# Fitting a minibinder to a Bacillus arabinose-binding domain

The surface covered by the binder was a patchwork of strands, loops and a short helix, with hydrophobic and aromatic side chains in the middle and charged ones at the edges. It belonged to an alpha-L-arabinofuranosidase B arabinose-binding domain-containing protein from Bacillus, possibly to just one domain of it.

Target sequence: MAYLSLYSNNYPNMYIREVTGLGELTTIQTESDQMYASFEWTGAWRYGESGQIRLMINPLIVLRHLPEDNFRIHFSYYGPALDPEAEPKVRADSTFILEPGLIDPNQYSFRSSNYPNRYIRHRDFHLYTEPINQYPDHQYATFRRALPLYQPRYY

Starting minibinder, 94 residues: KDEEFKKLLEKLYKILDEYRSKKEITAEEMEKLFDETLEIFEEIKKTGVKDKEARKLLYKYVEALFTLGVKFGFAKEVVEVIEKLAEIIKEIFK

Predicted starting complex, target first:
Amino acid sequence: MAYLSLYSNNYPNMYIREVTGLGELTTIQTESDQMYASFEWTGAWRYGESGQIRLMINPLIVLRHLPEDNFRIHFSYYGPALDPEAEPKVRADSTFILEPGLIDPNQYSFRSSNYPNRYIRHRDFHLYTEPINQYPDHQYATFRRALPLYQPRYY
Amino acid sequence: KDEEFKKLLEKLYKILDEYRSKKEITAEEMEKLFDETLEIFEEIKKTGVKDKEARKLLYKYVEALFTLGVKFGFAKEVVEVIEKLAEIIKEIFK
Repeated sequence: MAYLSLYSNNYPNMYIREVTGLGELTTIQTESDQMYASFEWTGAWRYGESGQIRLMINPLIVLRHLPEDNFRIHFSYYGPALDPEAEPKVRADSTFILEPGLIDPNQYSFRSSNYPNRYIRHRDFHLYTEPINQYPDHQYATFRRALPLYQPRYY
Repeated sequence: KDEEFKKLLEKLYKILDEYRSKKEITAEEMEKLFDETLEIFEEIKKTGVKDKEARKLLYKYVEALFTLGVKFGFAKEVVEVIEKLAEIIKEIFK
């Protein structure tokens, strides 16, 4: 389990953030932006490990791709209120494998577990999973780790 | 019985669609939506509906409400409400 924020390798001032239920790549300007760009990775932070990316401020909300929405990245509920019949699909859609970055092996890419040829990437500052077959798309699927931008004071 | 359920579900979606059309939603408006939704779910419980398709439709509505709440910036509040709604669904369908 690791806490983090994720920024783009090719747009290093822009972070993965939840915006209106969707995964976006944005600059971070407010405390609210920091809150929704700070995540919990549920696995070990090590290449080859699988895990989920959950909002740090609300770990019942997971990053997942949605095949029925052209594999757009959504932030979806994954807690006790979830329909038990829907749970396996949400779990599968939100499970990623942490890999060496496709353009920079010292960085990070996230491969879908249930669609193993697809990686989290940005396109027009929206997030999707897509196959990554050609340069420069490897850049768009490569992210860097930072300490969580949201660091509330806990006294 | 089946018609009662369908009428209540249509009422839920009519209310949801009214909120979807808004440019912004205040905390007071969102709380009113949540209260109305809980009331209608209690009415659905009274219909005695038990079939598998009704269960799926209710969970689909819960997902739609979650999507609306997150879209308008009420992710924390909507999680609390959908947990209550899921308990009602479980009571209906055991």

All structures and outcomes here were computed, and real binding could differ. The starting design had no reliable placement on the target. Each round made substitutions in the binder and compared the result with the current lead.

## Helix 3, its loop and the neighbouring helix

Round 1 introduced V70L+G73K, and predicted binding was greatly improved. The binder now had a defined pose. L70, in helix 3, rested against target E18, G21, I61 and F75. K73, in the following loop, formed a salt bridge with target E18 and lay against Y36, despite the like charge of R17 nearby. Added hydrophobic reach and a complementary charge plausibly helped, though their shares could not be separated. The pair became the current lead.

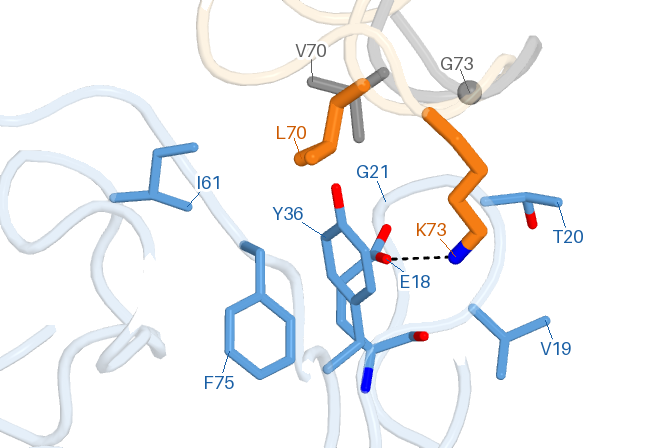
V70L+G73K near target E18, Y36, I61 and F75, with old side chains gray, new ones orange and target residues blue. The close-ups each come from a single predicted structure, whose polar contacts are dashed; the text goes by what most predictions agree on, which may be fewer bonds.

In round 2, V79R scored far below the current lead. The valine, in helix 4, had touched target Y77, and with arginine the pose became uncertain. In this arrangement, a long charged side chain may have been hard to accommodate.

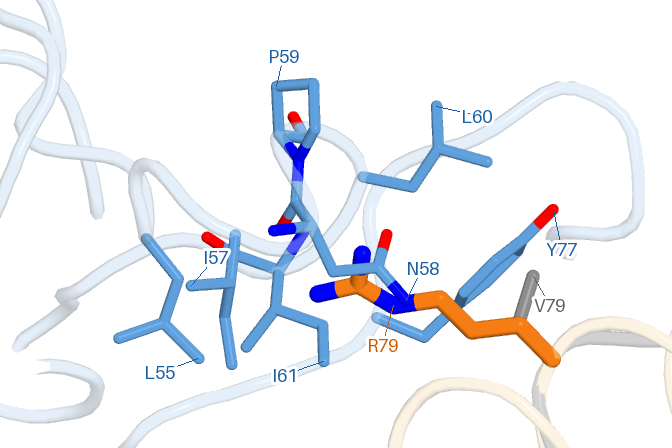
V79R laid onto the earlier design's pose, near target N58, P59, I61 and Y77.

Round 3 combined R55K+F66V in helix 3, and the predicted effect was negative. R55 had formed salt bridges with target D83 and E85, whereas lysine found no stable partner. F66 had met target I61, S76 and Y77, while valine reached only Y77. Binder K71 also left target T20. New contacts with target P84 and Y36 appeared, and this round alone could not assign blame.

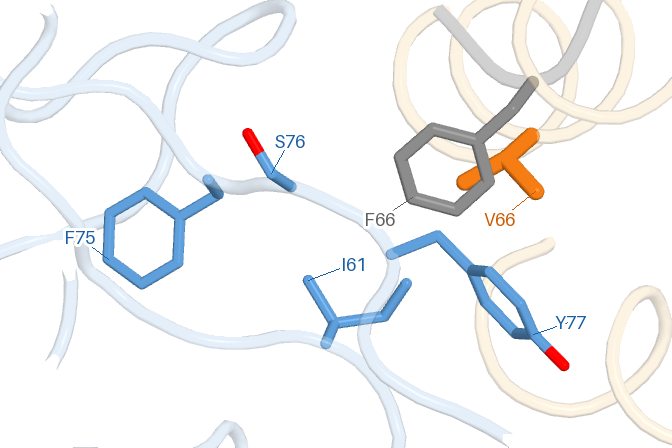
F66V beside target I61, F75, S76 and Y77.

K71N, in round 4, was expected to reduce affinity. Both side chains lay against target T20 from helix 3, so the contacts left the result unexplained.

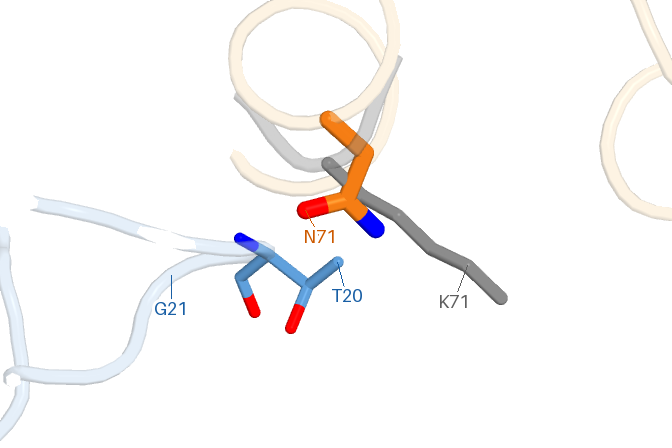
K71N beside target T20 and G21.

## Helix 3 along the acidic loop and central patch

Round 5 tried Y59M, and predicted binding was sharply reduced. The tyrosine had leaned on target D83, and methionine left the binder without a dependable pose. A flat, rigid ring probably supported this loop better than a flexible chain could.

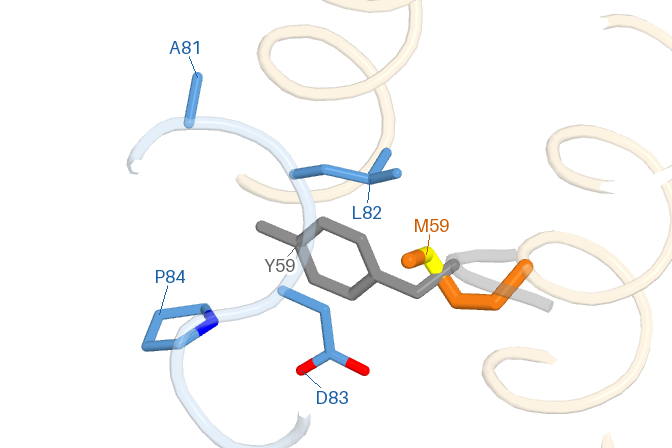
Y59M beside target A81, L82, D83 and P84.

F66L scored below the current lead in round 6. Leucine kept the contacts with target I61, S76 and Y77, and binder K73 and A75 gained backbone hydrogen bonds to target Y36. Nothing in those contacts accounted for the decline.

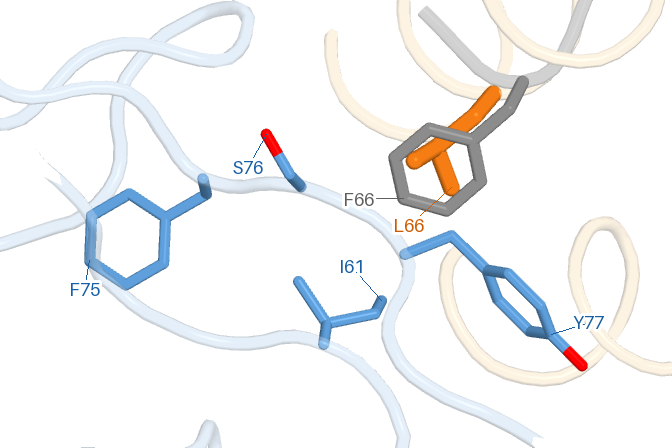
F66L beside target I61, S76 and Y77.

## Helix 4 and the hydrophobic surface

For A75E+I82V, in round 7, the predicted effect was negative. A75 had made a backbone hydrogen bond to target N58; glutamate instead hydrogen-bonded to Y36 and touched I57. Binder position 82 gave up target Y77 and only grazed A81, which binder E83 now contacted. Either substitution could have been responsible.

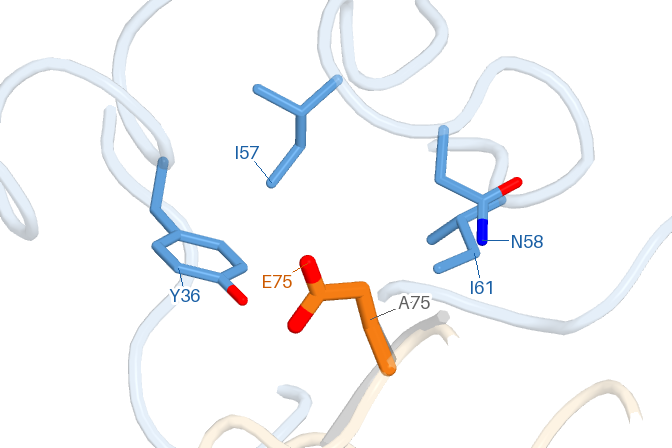
A75E among target Y36, I57, N58 and I61.

Round 8 took I82V alone, and it too was expected to reduce affinity. Valine still met target Y77, and binder E83 again reached target A81. Isoleucine's extra carbon may have given a closer fit against the ring. Whether A75E carried a cost of its own remained open.

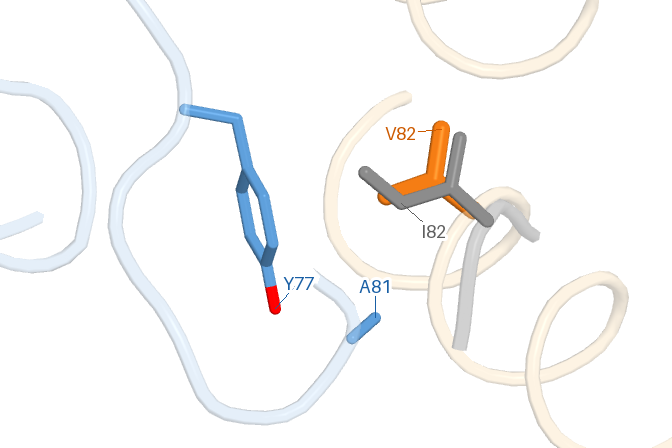
I82V beside target Y77 and A81.

With L70N in round 9, predicted binding was reduced. Asparagine traded leucine's packing against target E18, G21, I61 and F75 for a hydrogen bond to E18. Although binder Y59 and I82 picked up contacts elsewhere, a polar amide seemed a poor replacement on this partly hydrophobic patch.

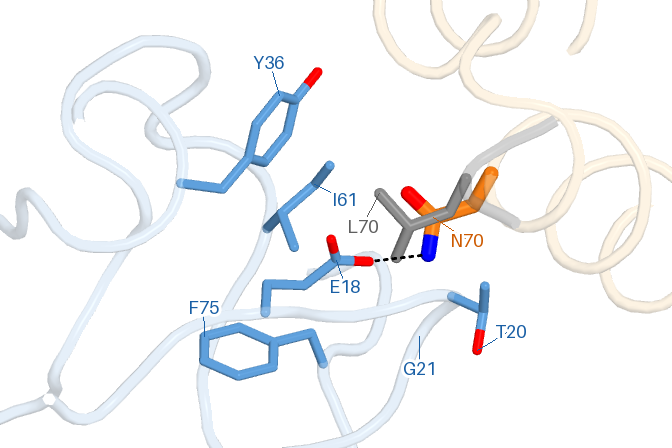
L70N among target E18, G21, I61 and F75.

## Around the target's P80 to E85 loop

Round 10 brought E83Y, which scored below the current lead. The helix 4 glutamate had only brushed target L60, Y77 and A81; tyrosine settled against L60 and P80, and the binder shifted. Binder K56 paired with target E85, and Y59 reached target A81 and P84, but R55 lost both salt bridges and F66 left target S76. With gains and losses so mixed, no single cause stood out.

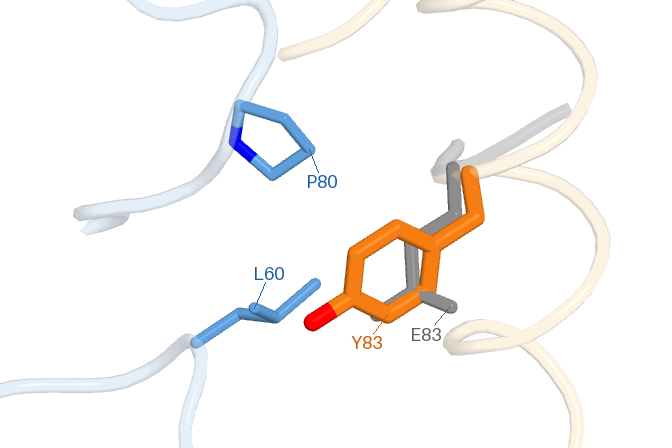
E83Y near target L60 and P80, with the old binder laid onto the new pose.

The predicted effect of E63L, in round 11, was strongly negative. The helix 3 glutamate had formed a salt bridge with target R64, and leucine yielded no trustworthy pose. Losing the acidic group was a likely reason.

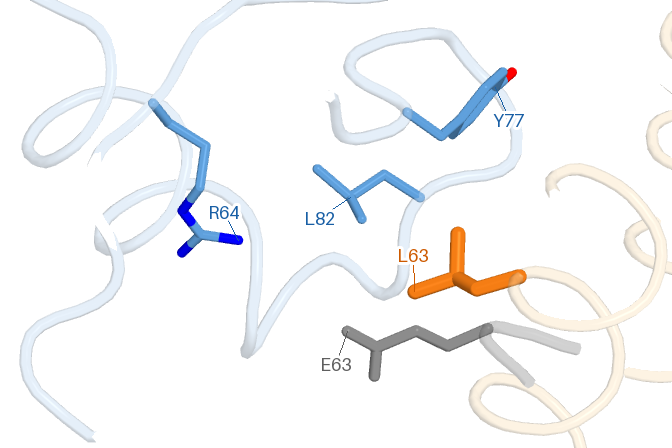
E63L near target R64, Y77 and L82.

R55L, in round 12, was expected to reduce affinity. Leucine could not replace the salt bridges to target D83 and E85 and made no lasting contact, though other binder residues gained packing on target P84, Y36 and I61. As with lysine earlier, this pose seemed to miss arginine's broad, charged tip.

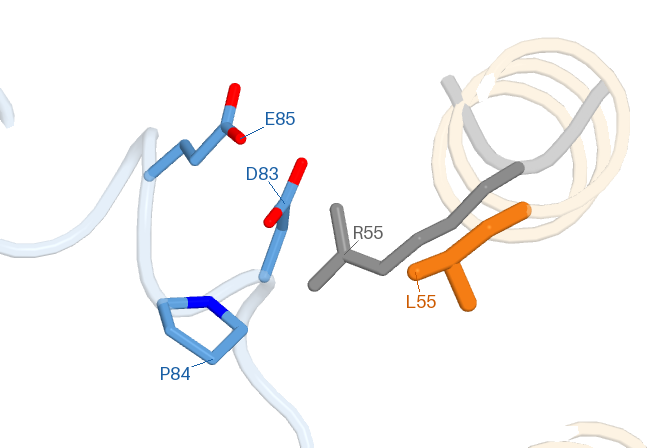
R55L beside target D83, P84 and E85.

## Around the target's I61 and Y77

Round 13 tested F66V by itself, and predicted binding was greatly improved. Valine held target I61 and Y77 while letting go of S76, and the binder moved. R55 lost its salt bridges and L70 left target G21, but K56 paired with target E85 and Y59 spread onto target A81 and P84. The compact, branched side chain may have allowed a seating that phenylalanine and leucine did not, although a similar shift had not helped in round 10.

F66V joined the current lead. Its result pointed to R55K as the liability in round 3, even though R55's salt bridges were absent from the new pose.

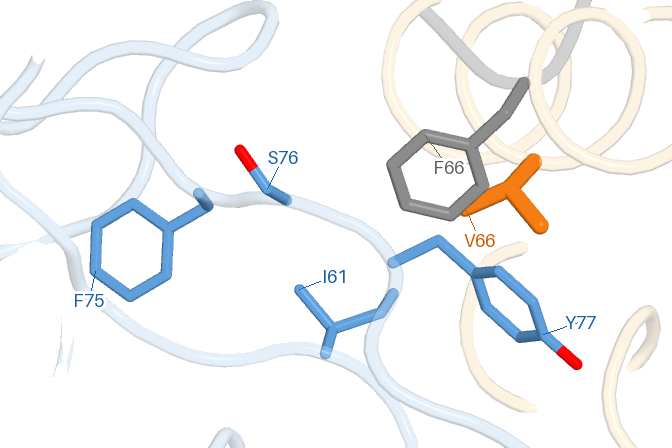
F66V beside target I61, F75, S76 and Y77.

In round 14, E63Q scored below the current lead. Glutamate now rested on target Y77, as did glutamine, so the direct contacts offered no explanation. Together with E63L, the result suggested that the negative charge mattered.

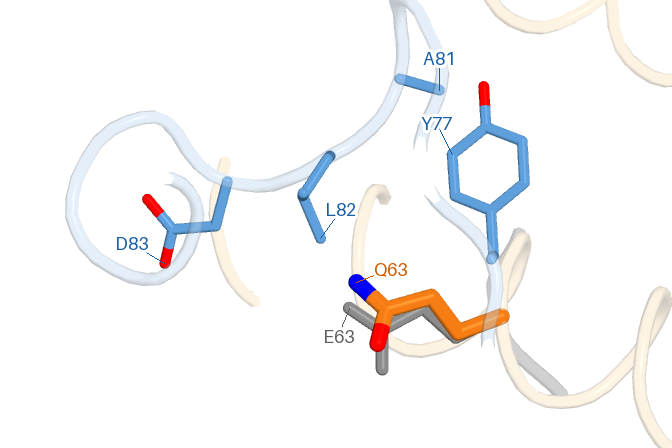
E63Q near target Y77, A81, L82 and D83.

Round 15 placed A86Y in helix 4, and it was expected to reduce affinity severely. Alanine had lightly touched target P80 and A81, whereas tyrosine left the pose unresolved. There was probably too little room for a ring.

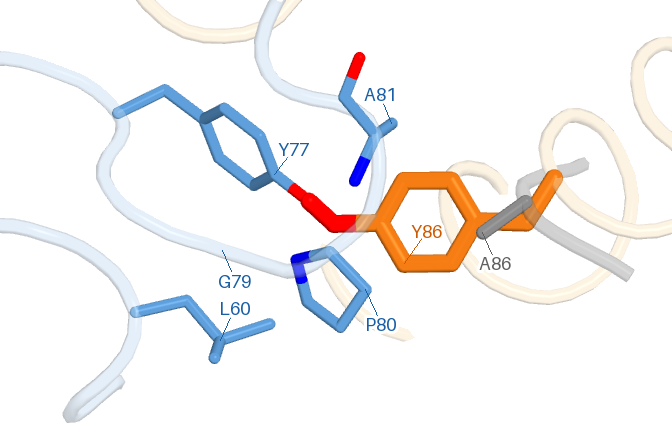
A86Y near target L60, P80 and A81.

Round 16 returned to V79R, and this time the predicted effect was positive. In the shifted pose, the valine lay against target N58 rather than Y77. Arginine kept that contact and extended to P59, while binder F74 gained a backbone hydrogen bond to target Y36. The new seating apparently gave the long side chain space it had lacked in round 2. V79R was carried forward.

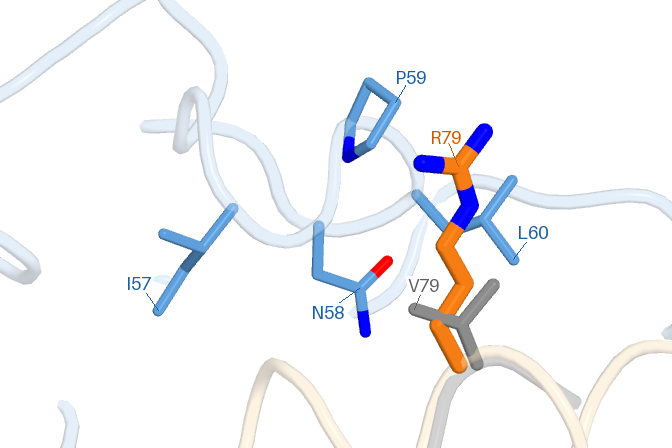
V79R beside target I57, N58, P59 and L60.

With V66D in round 17, predicted binding was drastically reduced. Valine had nestled against target I61 and Y77, and aspartate gave no credible pose. Burying a carboxylate against these side chains was probably too costly.

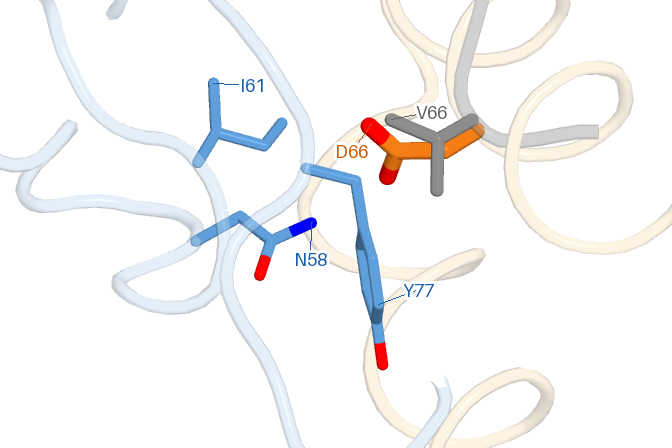
V66D near target N58, I61 and Y77.

## The whole interface

The best design came from round 16 and carried F66V+V70L+G73K+V79R. It scored far above the start, and its interface was predicted with confidence.

Final sequence: KDEEFKKLLEKLYKILDEYRSKKEITAEEMEKLFDETLEIFEEIKKTGVKDKEARKLLYKYVEALVTLGLKFKFAKEVREVIEKLAEIIKEIFK

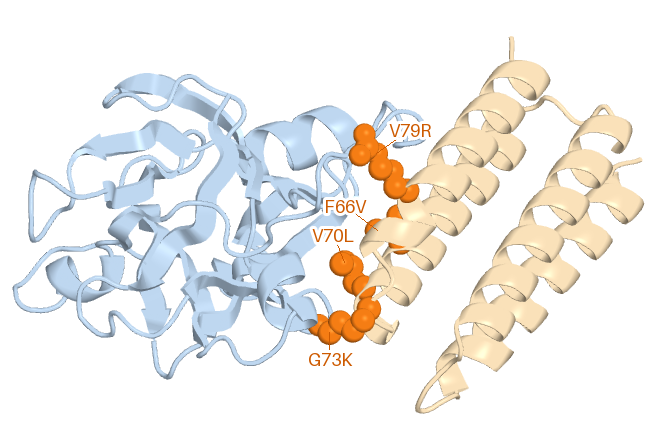
The final complex, with the target pale blue, the binder pale orange and side chains differing from the start as orange spheres.

At the centre, the predictions favored hydrophobic binder side chains of the right size against target I61 and Y77: valine at 66, leucine at 70 and isoleucine at 82, with V62 alongside. They also favored tyrosine at binder 59, lying along target A81 to P84, and glutamate at 63.

At the edges, the modelled interface paired binder lysines with target acids, K52 and K56 with E85 and K73 with E18. The binder backbone from 73 to 75 hydrogen-bonded to target Y36, and K76 rested on target M35 and I57. Arginine at binder 79 was favored only once valine occupied 66.

The predictions argued against polar or charged replacements at binder 66 and 70, tyrosine at 83 or 86, and neutralizing E63. They also disfavored replacing R55 or K71, though both were tested only in the earlier pose.